Researcher: The target is Peptide-N4-(N-acetyl-beta-glucosaminyl)asparagine amidase A from Botryosphaeriales, possibly a single domain of it: MGNGEIVNGHGPLTLQKALDIARDNESGVDPSVYAFLQRELQSVWSKLLAQPDDYVFTRDEFGLFNYFRQQYDGNEVATKAVQRFWNHYRNADPASRG

The starting antibody Fv is: VH: EVQLVESGGGLVKPGGSLKLSCTASGFTVGDSNMSWVRQTPEKRLEWVAFIPGGRKITYYPDTVKGRFTISRDNAENTLYLQMSSLKSEDTAIYYCARLELFAFAYWGLGTTLTVSS VL: DIQMTQSPSSLSASLGGRVTITCKASQDIKNAVAWYQHKPGKGPRLLIHYTAFLQPGIPSRFSGSGSGRDYSFSISNLEPEDVATYYCLQFYSGYSFGAGTKLELK

Backbone model:
Amino acid sequence: MGNGEIVNGHGPLTLQKALDIARDNESGVDPSVYAFLQRELQSVWSKLLAQPDDYVFTRDEFGLFNYFRQQYDGNEVATKAVQRFWNHYRNADPASRG
Amino acid sequence: EVQLVESGGGLVKPGGSLKLSCTASGFTVGDSNMSWVRQTPEKRLEWVAFIPGGRKITYYPDTVKGRFTISRDNAENTLYLQMSSLKSEDTAIYYCARLELFAFAYWGLGTTLTVSS
Amino acid sequence: DIQMTQSPSSLSASLGGRVTITCKASQDIKNAVAWYQHKPGKGPRLLIHYTAFLQPGIPSRFSGSGSGRDYSFSISNLEPEDVATYYCLQFYSGYSFGAGTKLELK
């Protein structure tokens, strides 16, 4: 199996496009799209672990994290990062508090 | 406590089929990221199937794609691996595993498949 | 596909000693590495996650480090129960195990 654009079958992927593709597929999903999302998540997680008390997910990163969220159930670093994201989001848009 | 118990291994001829089962306790299979990983006679570990918690999508490496199918039955709290078109290189100990943070964090004791003419 | 080149394939060491096992990835894997212990008749046991984080219940004499493509796993103060085969796993893209390192006591 090739790498990059050939492996993905969709050309260069943005994060949102890859999430849309993954959410629209049932069984037999394109493993290259899953692998792309996995790599993006590991890159985000690496940034979080470099600043575990301070890093704030962007909205796109939070959407990616939520796609994989069951992987992180019970993890303290993830729990705190989610809390920081919501605190930031609430301060920026009070109507979205929940 | 988390426990995973595999069953269904045995001796199969090349081209044959076999279904493995993994009964779980201490957690809900349907909500968990689950996988099958095998150890070959050469002691290599190979991931062979993955099913994310709460989703229908399944993933396989090219070595087994089209021949193996991972599935689950949430009412029975059981994970399955349906294997077909078996080859001698599929001979291995097959482990059921639960993932946390993308790592295989909990494993069963394994069930042995031997593919031999 | 990401290859993990694990070295050495076997080790012999004395009780109380220290050993180090390495894995080199074919590309940067962003610290997405785990280390496993495997004994015959049992399932593998996760020791270290994300390069350096010990799993609950794992003694602190196990450690991990690395970045980029180069990762190391060490056991200090070797005990008889450490006789096992050890594997690295990358989970950056798909899943790939190293070939394993069999640890024996002298």

Modeller: All structures and binding effects here are model predictions, not experimental findings.

Researcher: Numbering each chain sequentially, with H: for heavy, L: for light and no prefix for the target, what happens to binding if we introduce H:F102M?

Modeller: Predicted binding decreases sharply. H:F102, in CDR-H3, sits against Q38, L41, F68, Q71 and Y72, and its backbone hydrogen-bonds to Q71. The mutant cannot be placed confidently. Flexible methionine probably fills this partly aromatic pocket less well than a flat ring.

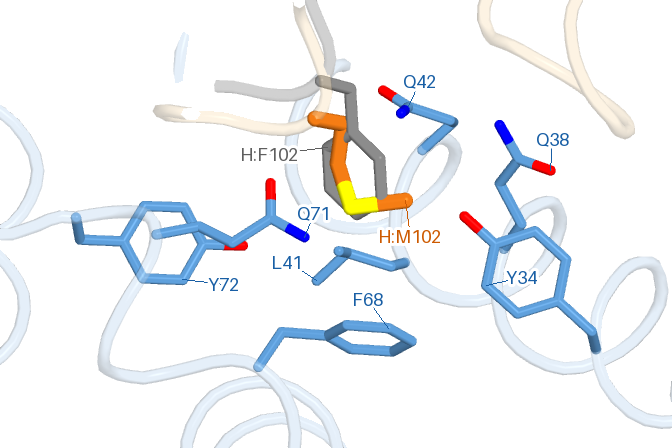
H:F102M near Q38, L41, F68 and Y72, with the old side chain gray, the new one orange and target residues blue. Throughout, dashed lines are the polar contacts of just the one model drawn; the text counts only contacts that most of the models share.

Researcher: Give a verdict on H:L101F: tighter, looser, or the same?

Modeller: Much looser, by prediction. This CDR-H3 leucine rests on Y72 and makes a backbone hydrogen bond to Q71. With phenylalanine no reliable pose emerges, perhaps because the rigid ring cannot fit without disturbing that backbone.

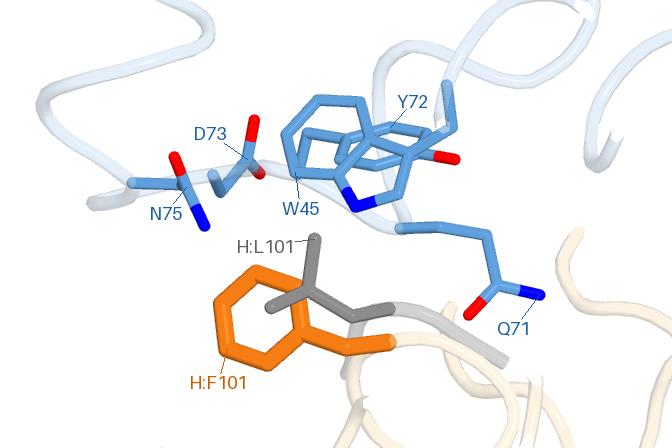
H:L101F beside W45, Q71 and Y72.

Researcher: Predict the consequence of H:E100T, H:F102L and L:F91Y for target engagement.

Modeller: Probably far weaker engagement, with an uncertain pose. H:E100 only grazes Q71, while L:F91 in CDR-L3 lies against Q42 and bonds to Q38 through its backbone. Losing the H:F102 ring is a plausible cause, but the mutations' effects cannot be separated.

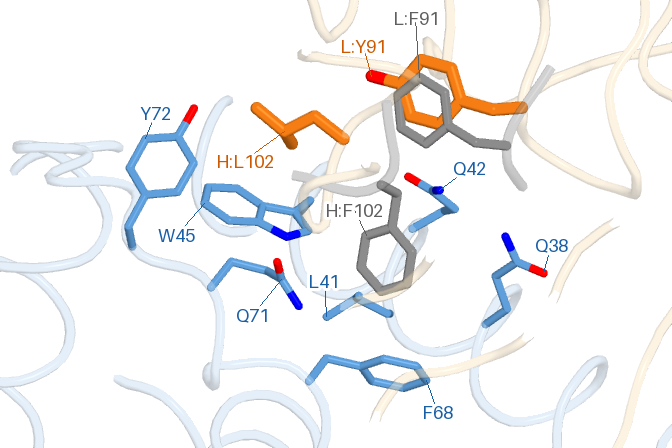
H:F102L and L:F91Y with Q38, Q42, F68 and Y72.

Researcher: Does the H:K56N mutant hold onto the target as well as before?

Modeller: No, it is predicted to hold less well. The CDR-H2 lysine hardly reaches S27. Asparagine settles against it, but H:F102 loses contact with Y72, which may outweigh the local gain.

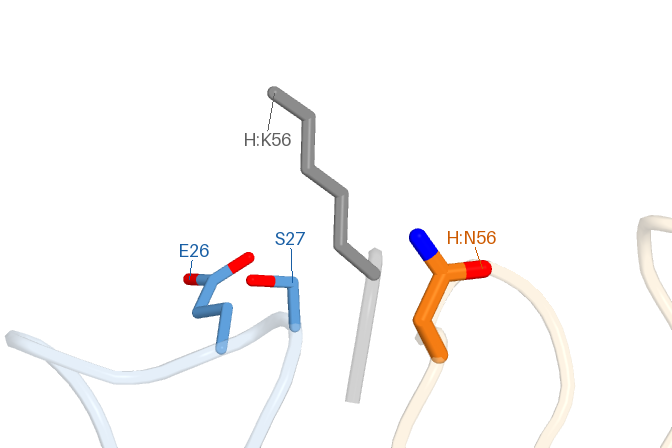
H:K56N beside E26 and S27.

Researcher: If we make H:F102I, do we lose affinity?

Modeller: Yes, predicted affinity falls steeply, and the placement is unreliable. Isoleucine is hydrophobic but shorter and branched near the backbone. Together with methionine, it suggests that the pocket between L41, F68 and Y72 needs the ring's shape as well as its greasiness.

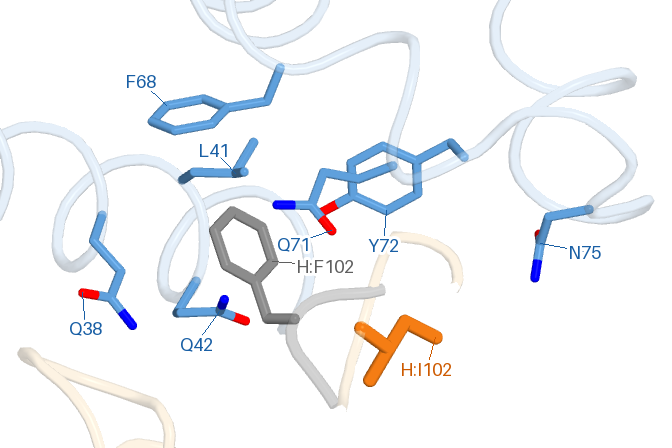
H:F102I overlaid on the earlier pose, near L41, F68 and Y72.

Researcher: Suppose we introduce H:N33D. What happens to binding?

Modeller: Predicted binding increases, making this the best design so far. This CDR-H1 position keeps its hydrogen bond to Q71, though it no longer packs there. A carboxylate may be a better acceptor for the glutamine's amide. In CDR-H2, H:R55 and H:I57 gain contact with S27, H:I57 leaves V29, and H:Y59 bonds to the V29 backbone. Later mutants carry H:D33.

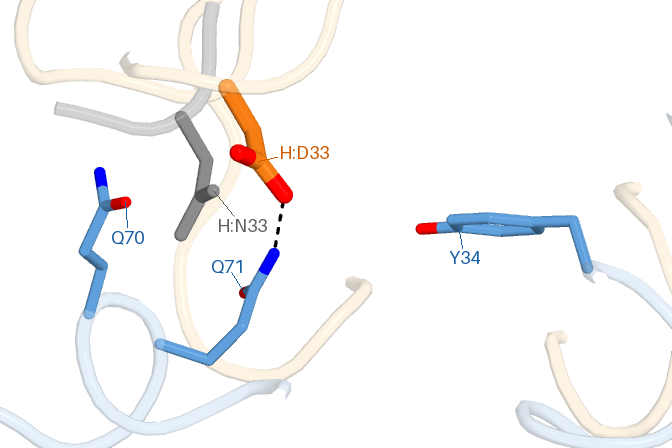
H:N33D with Y34, Q70 and Q71.

Researcher: Is H:R55M tighter, looser, or the same?

Modeller: Much looser in the model. Arginine lies against S27 and Y67. Methionine keeps Y67 and reaches Y34 but gives up S27, as does H:I57. The long, polar arginine may help seat CDR-H2 on that target loop.

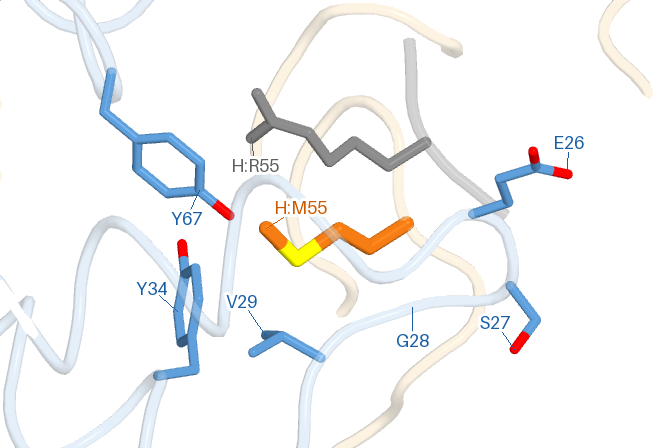
H:R55M with S27, Y34 and Y67.

Researcher: What would H:D33Q, H:R55I and H:L101N do to engagement?

Modeller: Probably weaken it greatly, and no pose is trustworthy. They remove the aspartate bonded to Q71, the arginine spanning S27 and Y67, and the hydrophobic side chain on Y72. Any of these losses could matter.

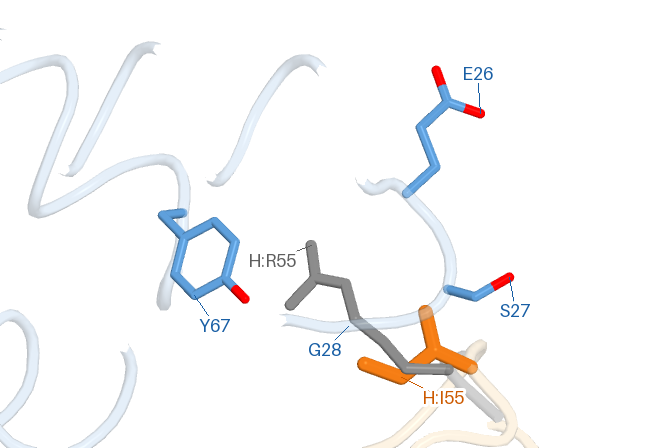
H:R55I overlaid on the earlier pose, near S27 and Y67.

Researcher: With H:R55Y, L:A32Y and L:G94L, does the binder hold on as well?

Modeller: No, the predicted hold is far weaker. H:Y55 keeps Y67 but trades S27 for R23. In CDR-L1, L:Y32 retains alanine's contact with Q42 and adds hydrogen bonds to S46 and the Q42 backbone. L:L94 keeps glycine's backbone bond to Q38 and adds P31, Y34 and A35. However, the binder shifts, and H:K56 and H:I57 lose their backbone bonds with S27. The added bulk may gain contacts at the expense of overall fit.

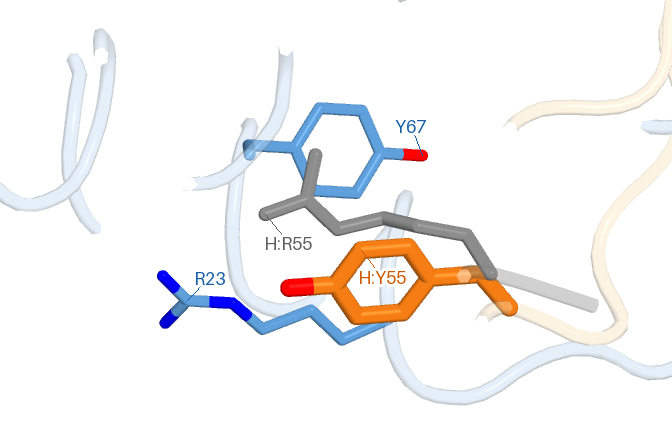
H:R55Y near R23 and Y67, with the old binder overlaid on the new pose.

Researcher: Do L:A32S, L:Y50L and L:S93Y cost us affinity?

Modeller: Yes, predicted affinity drops heavily, leaving no dependable pose. The CDR-L2 tyrosine that covers W45 and L49 is gone, a bulky ring replaces the serine hydrogen-bonded to R39, and the alanine against Q42 turns polar. The blame cannot be assigned to any one.

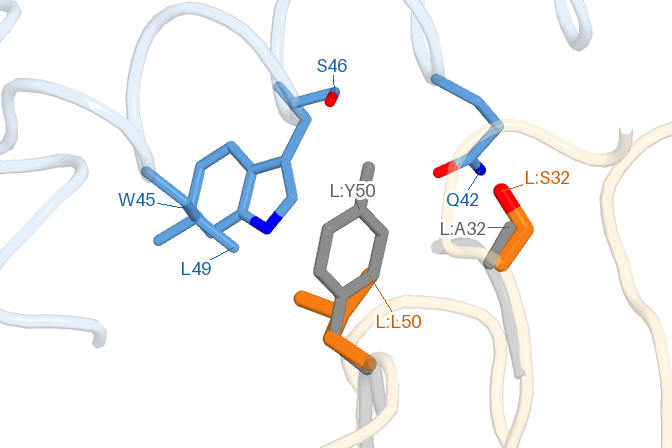
L:Y50L and L:A32S overlaid on the earlier pose, near Q42, W45 and L49.

Researcher: What happens to binding with H:D31Y, L:A32S and L:Y92S?

Modeller: Predicted binding decreases greatly, and the placement is doubtful. H:D31 only brushes Q70, but L:Y92 lies across R39 and Q42, beside the L:A32 contact. Serine probably cannot cover those long side chains, although that mutation is not isolated.

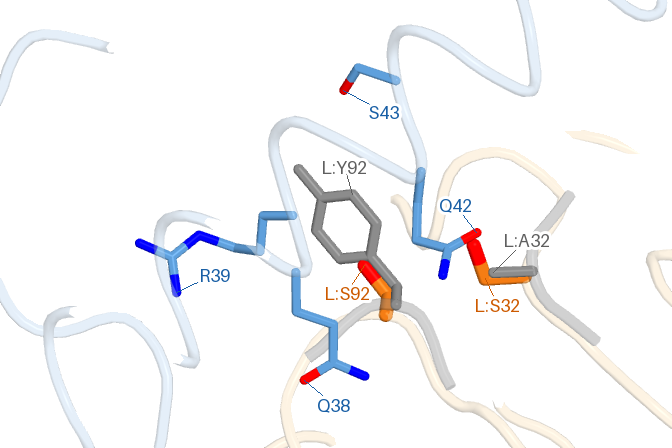
L:Y92S and L:A32S overlaid on the earlier pose, near R39 and Q42.

Researcher: Your verdict on H:D31E, H:L101F and L:Y92L?

Modeller: Far looser, the model predicts, without a convincing pose. H:L101F is already damaging alone in the starting design, so it may suffice here. That obscures the effects of lengthening the acid near Q70 and removing the ring from R39 and Q42.

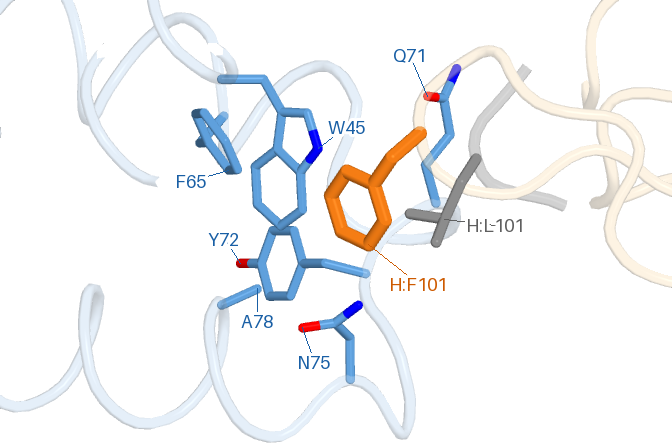
H:L101F with W45, Q71, Y72 and N75.

Researcher: Predict how H:S32A, H:F102R and L:G94T affect engagement.

Modeller: Probably much weaker engagement, with no credible pose. H:S32 is marginal, near Q70, and threonine might strain the L:G94 backbone that bonds to Q38. My main suspect is arginine, which would put a charge where phenylalanine meets L41 and F68.

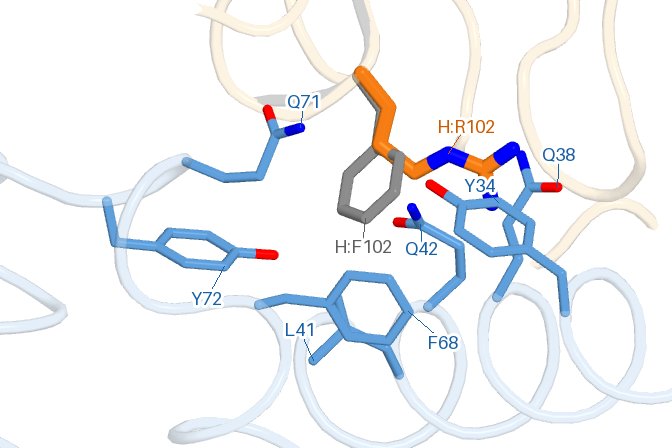
H:F102R overlaid on the earlier pose, near L41, F68 and Y72.

Researcher: Does a mutant with H:I57V, H:L101M and L:F53H hold on as well?

Modeller: Yes, and it is predicted to hold even better, so it becomes the best design so far and all three carry forward. H:V57 preserves isoleucine's contacts with S27 and G28, including the backbone bond to S27. H:M101 keeps Y72 and the backbone bonds to Q71 while reaching W45 and N75. L:H53 mostly gives up phenylalanine's contact with L49. Methionine may thread into space that suits a rigid ring poorly, but the credit belongs to the combination.

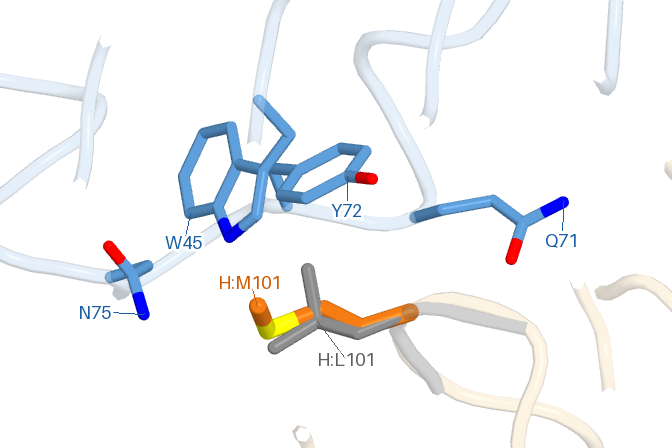
H:L101M with W45, Q71, Y72 and N75.

Researcher: If we make H:K56S, do we lose affinity?

Modeller: No, predicted affinity rises, and this is now the best design so far. Lysine and serine make the same backbone-to-backbone hydrogen bond with S27, so the contacts do not explain the gain. Nor is simply dropping the charge an evident explanation, since asparagine does worse in the starting design.

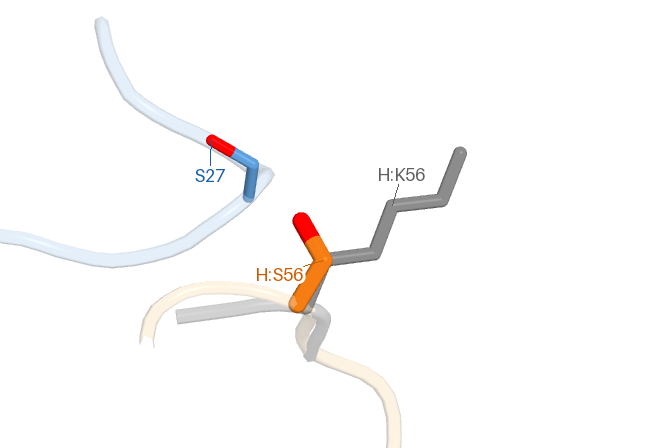
H:K56S beside S27.

Researcher: Keeping that serine, suppose we introduce L:A32Q. What happens?

Modeller: Predicted binding decreases sharply, and the pose becomes uncertain. Alanine's methyl group sits against Q42, where glutamine may be too large. The mutants carrying serine or tyrosine here also fare badly, though alongside other mutations.

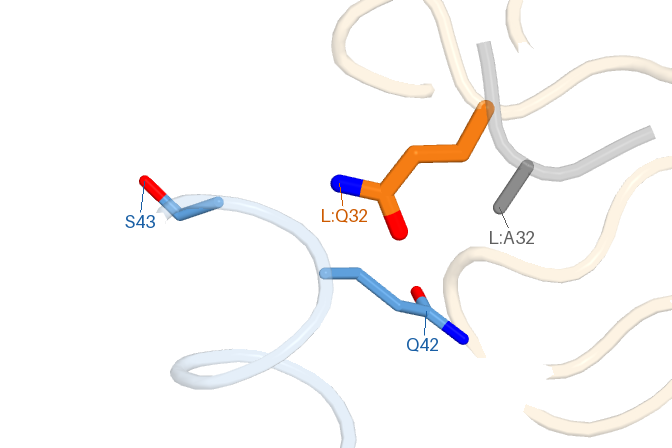
L:A32Q beside Q42 and S43.

Researcher: Tighter, looser, or the same with L:Y50V?

Modeller: Much looser by prediction, with no confident placement. In the best design so far, this tyrosine hydrogen-bonds to Q42 and Y72 and lies against Q42, W45 and L49. Valine offers neither the hydroxyl nor the broad ring, which probably explains the loss.

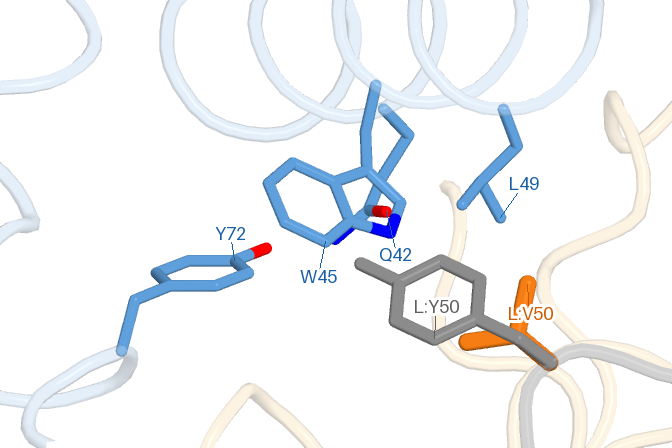
L:Y50V overlaid on the earlier pose, near Q42, W45, L49 and Y72.

Researcher: Which design comes out best overall?

Modeller: The one carrying H:N33D, H:K56S, H:I57V, H:L101M and L:F53H. It is predicted to bind far better than the start, with a confidently modelled interface: VH: EVQLVESGGGLVKPGGSLKLSCTASGFTVGDSDMSWVRQTPEKRLEWVAFIPGGRSVTYYPDTVKGRFTISRDNAENTLYLQMSSLKSEDTAIYYCARLEMFAFAYWGLGTTLTVSS VL: DIQMTQSPSSLSASLGGRVTITCKASQDIKNAVAWYQHKPGKGPRLLIHYTAHLQPGIPSRFSGSGSGRDYSFSISNLEPEDVATYYCLQFYSGYSFGAGTKLELK

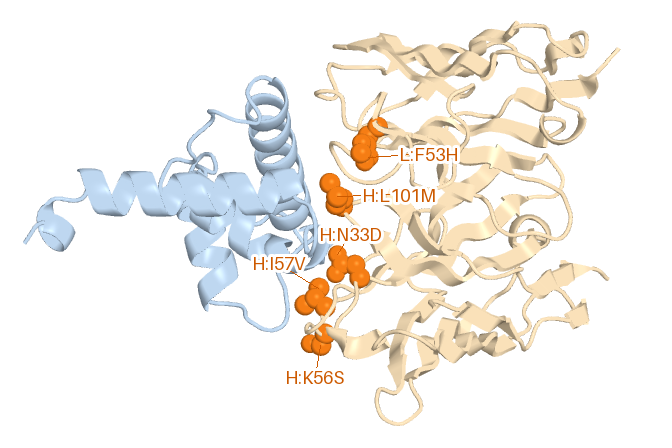
The final complex, with the target pale blue, the binder pale orange and the mutated side chains as orange spheres.

Researcher: What does this target want from a binder?

Modeller: On its helices, the predictions favor phenylalanine at H:102, nestled among Q38, L41, F68, Q71 and Y72, and tyrosine at L:50, covering W45 and L49 while bonding to Q42 and Y72. They favor aspartate at H:33 facing Q71, and a small alanine at L:32 against Q42. A flexible hydrophobic residue appears to suit H:101, although methionine's gain comes only in combination.

Along the target's S27 to V29 loop, they favor arginine at H:55 and serine at H:56, with the H:56 and H:57 backbones bonded to S27. CDR-L3, from L:F91 to L:G94, holds Q38, R39 and Q42 and seems best preserved, though it is never mutated alone.

The predictions argue against removing the rings at H:102 or L:50, putting phenylalanine at H:101, enlarging L:32, or accepting new contacts that pull CDR-H2 off S27.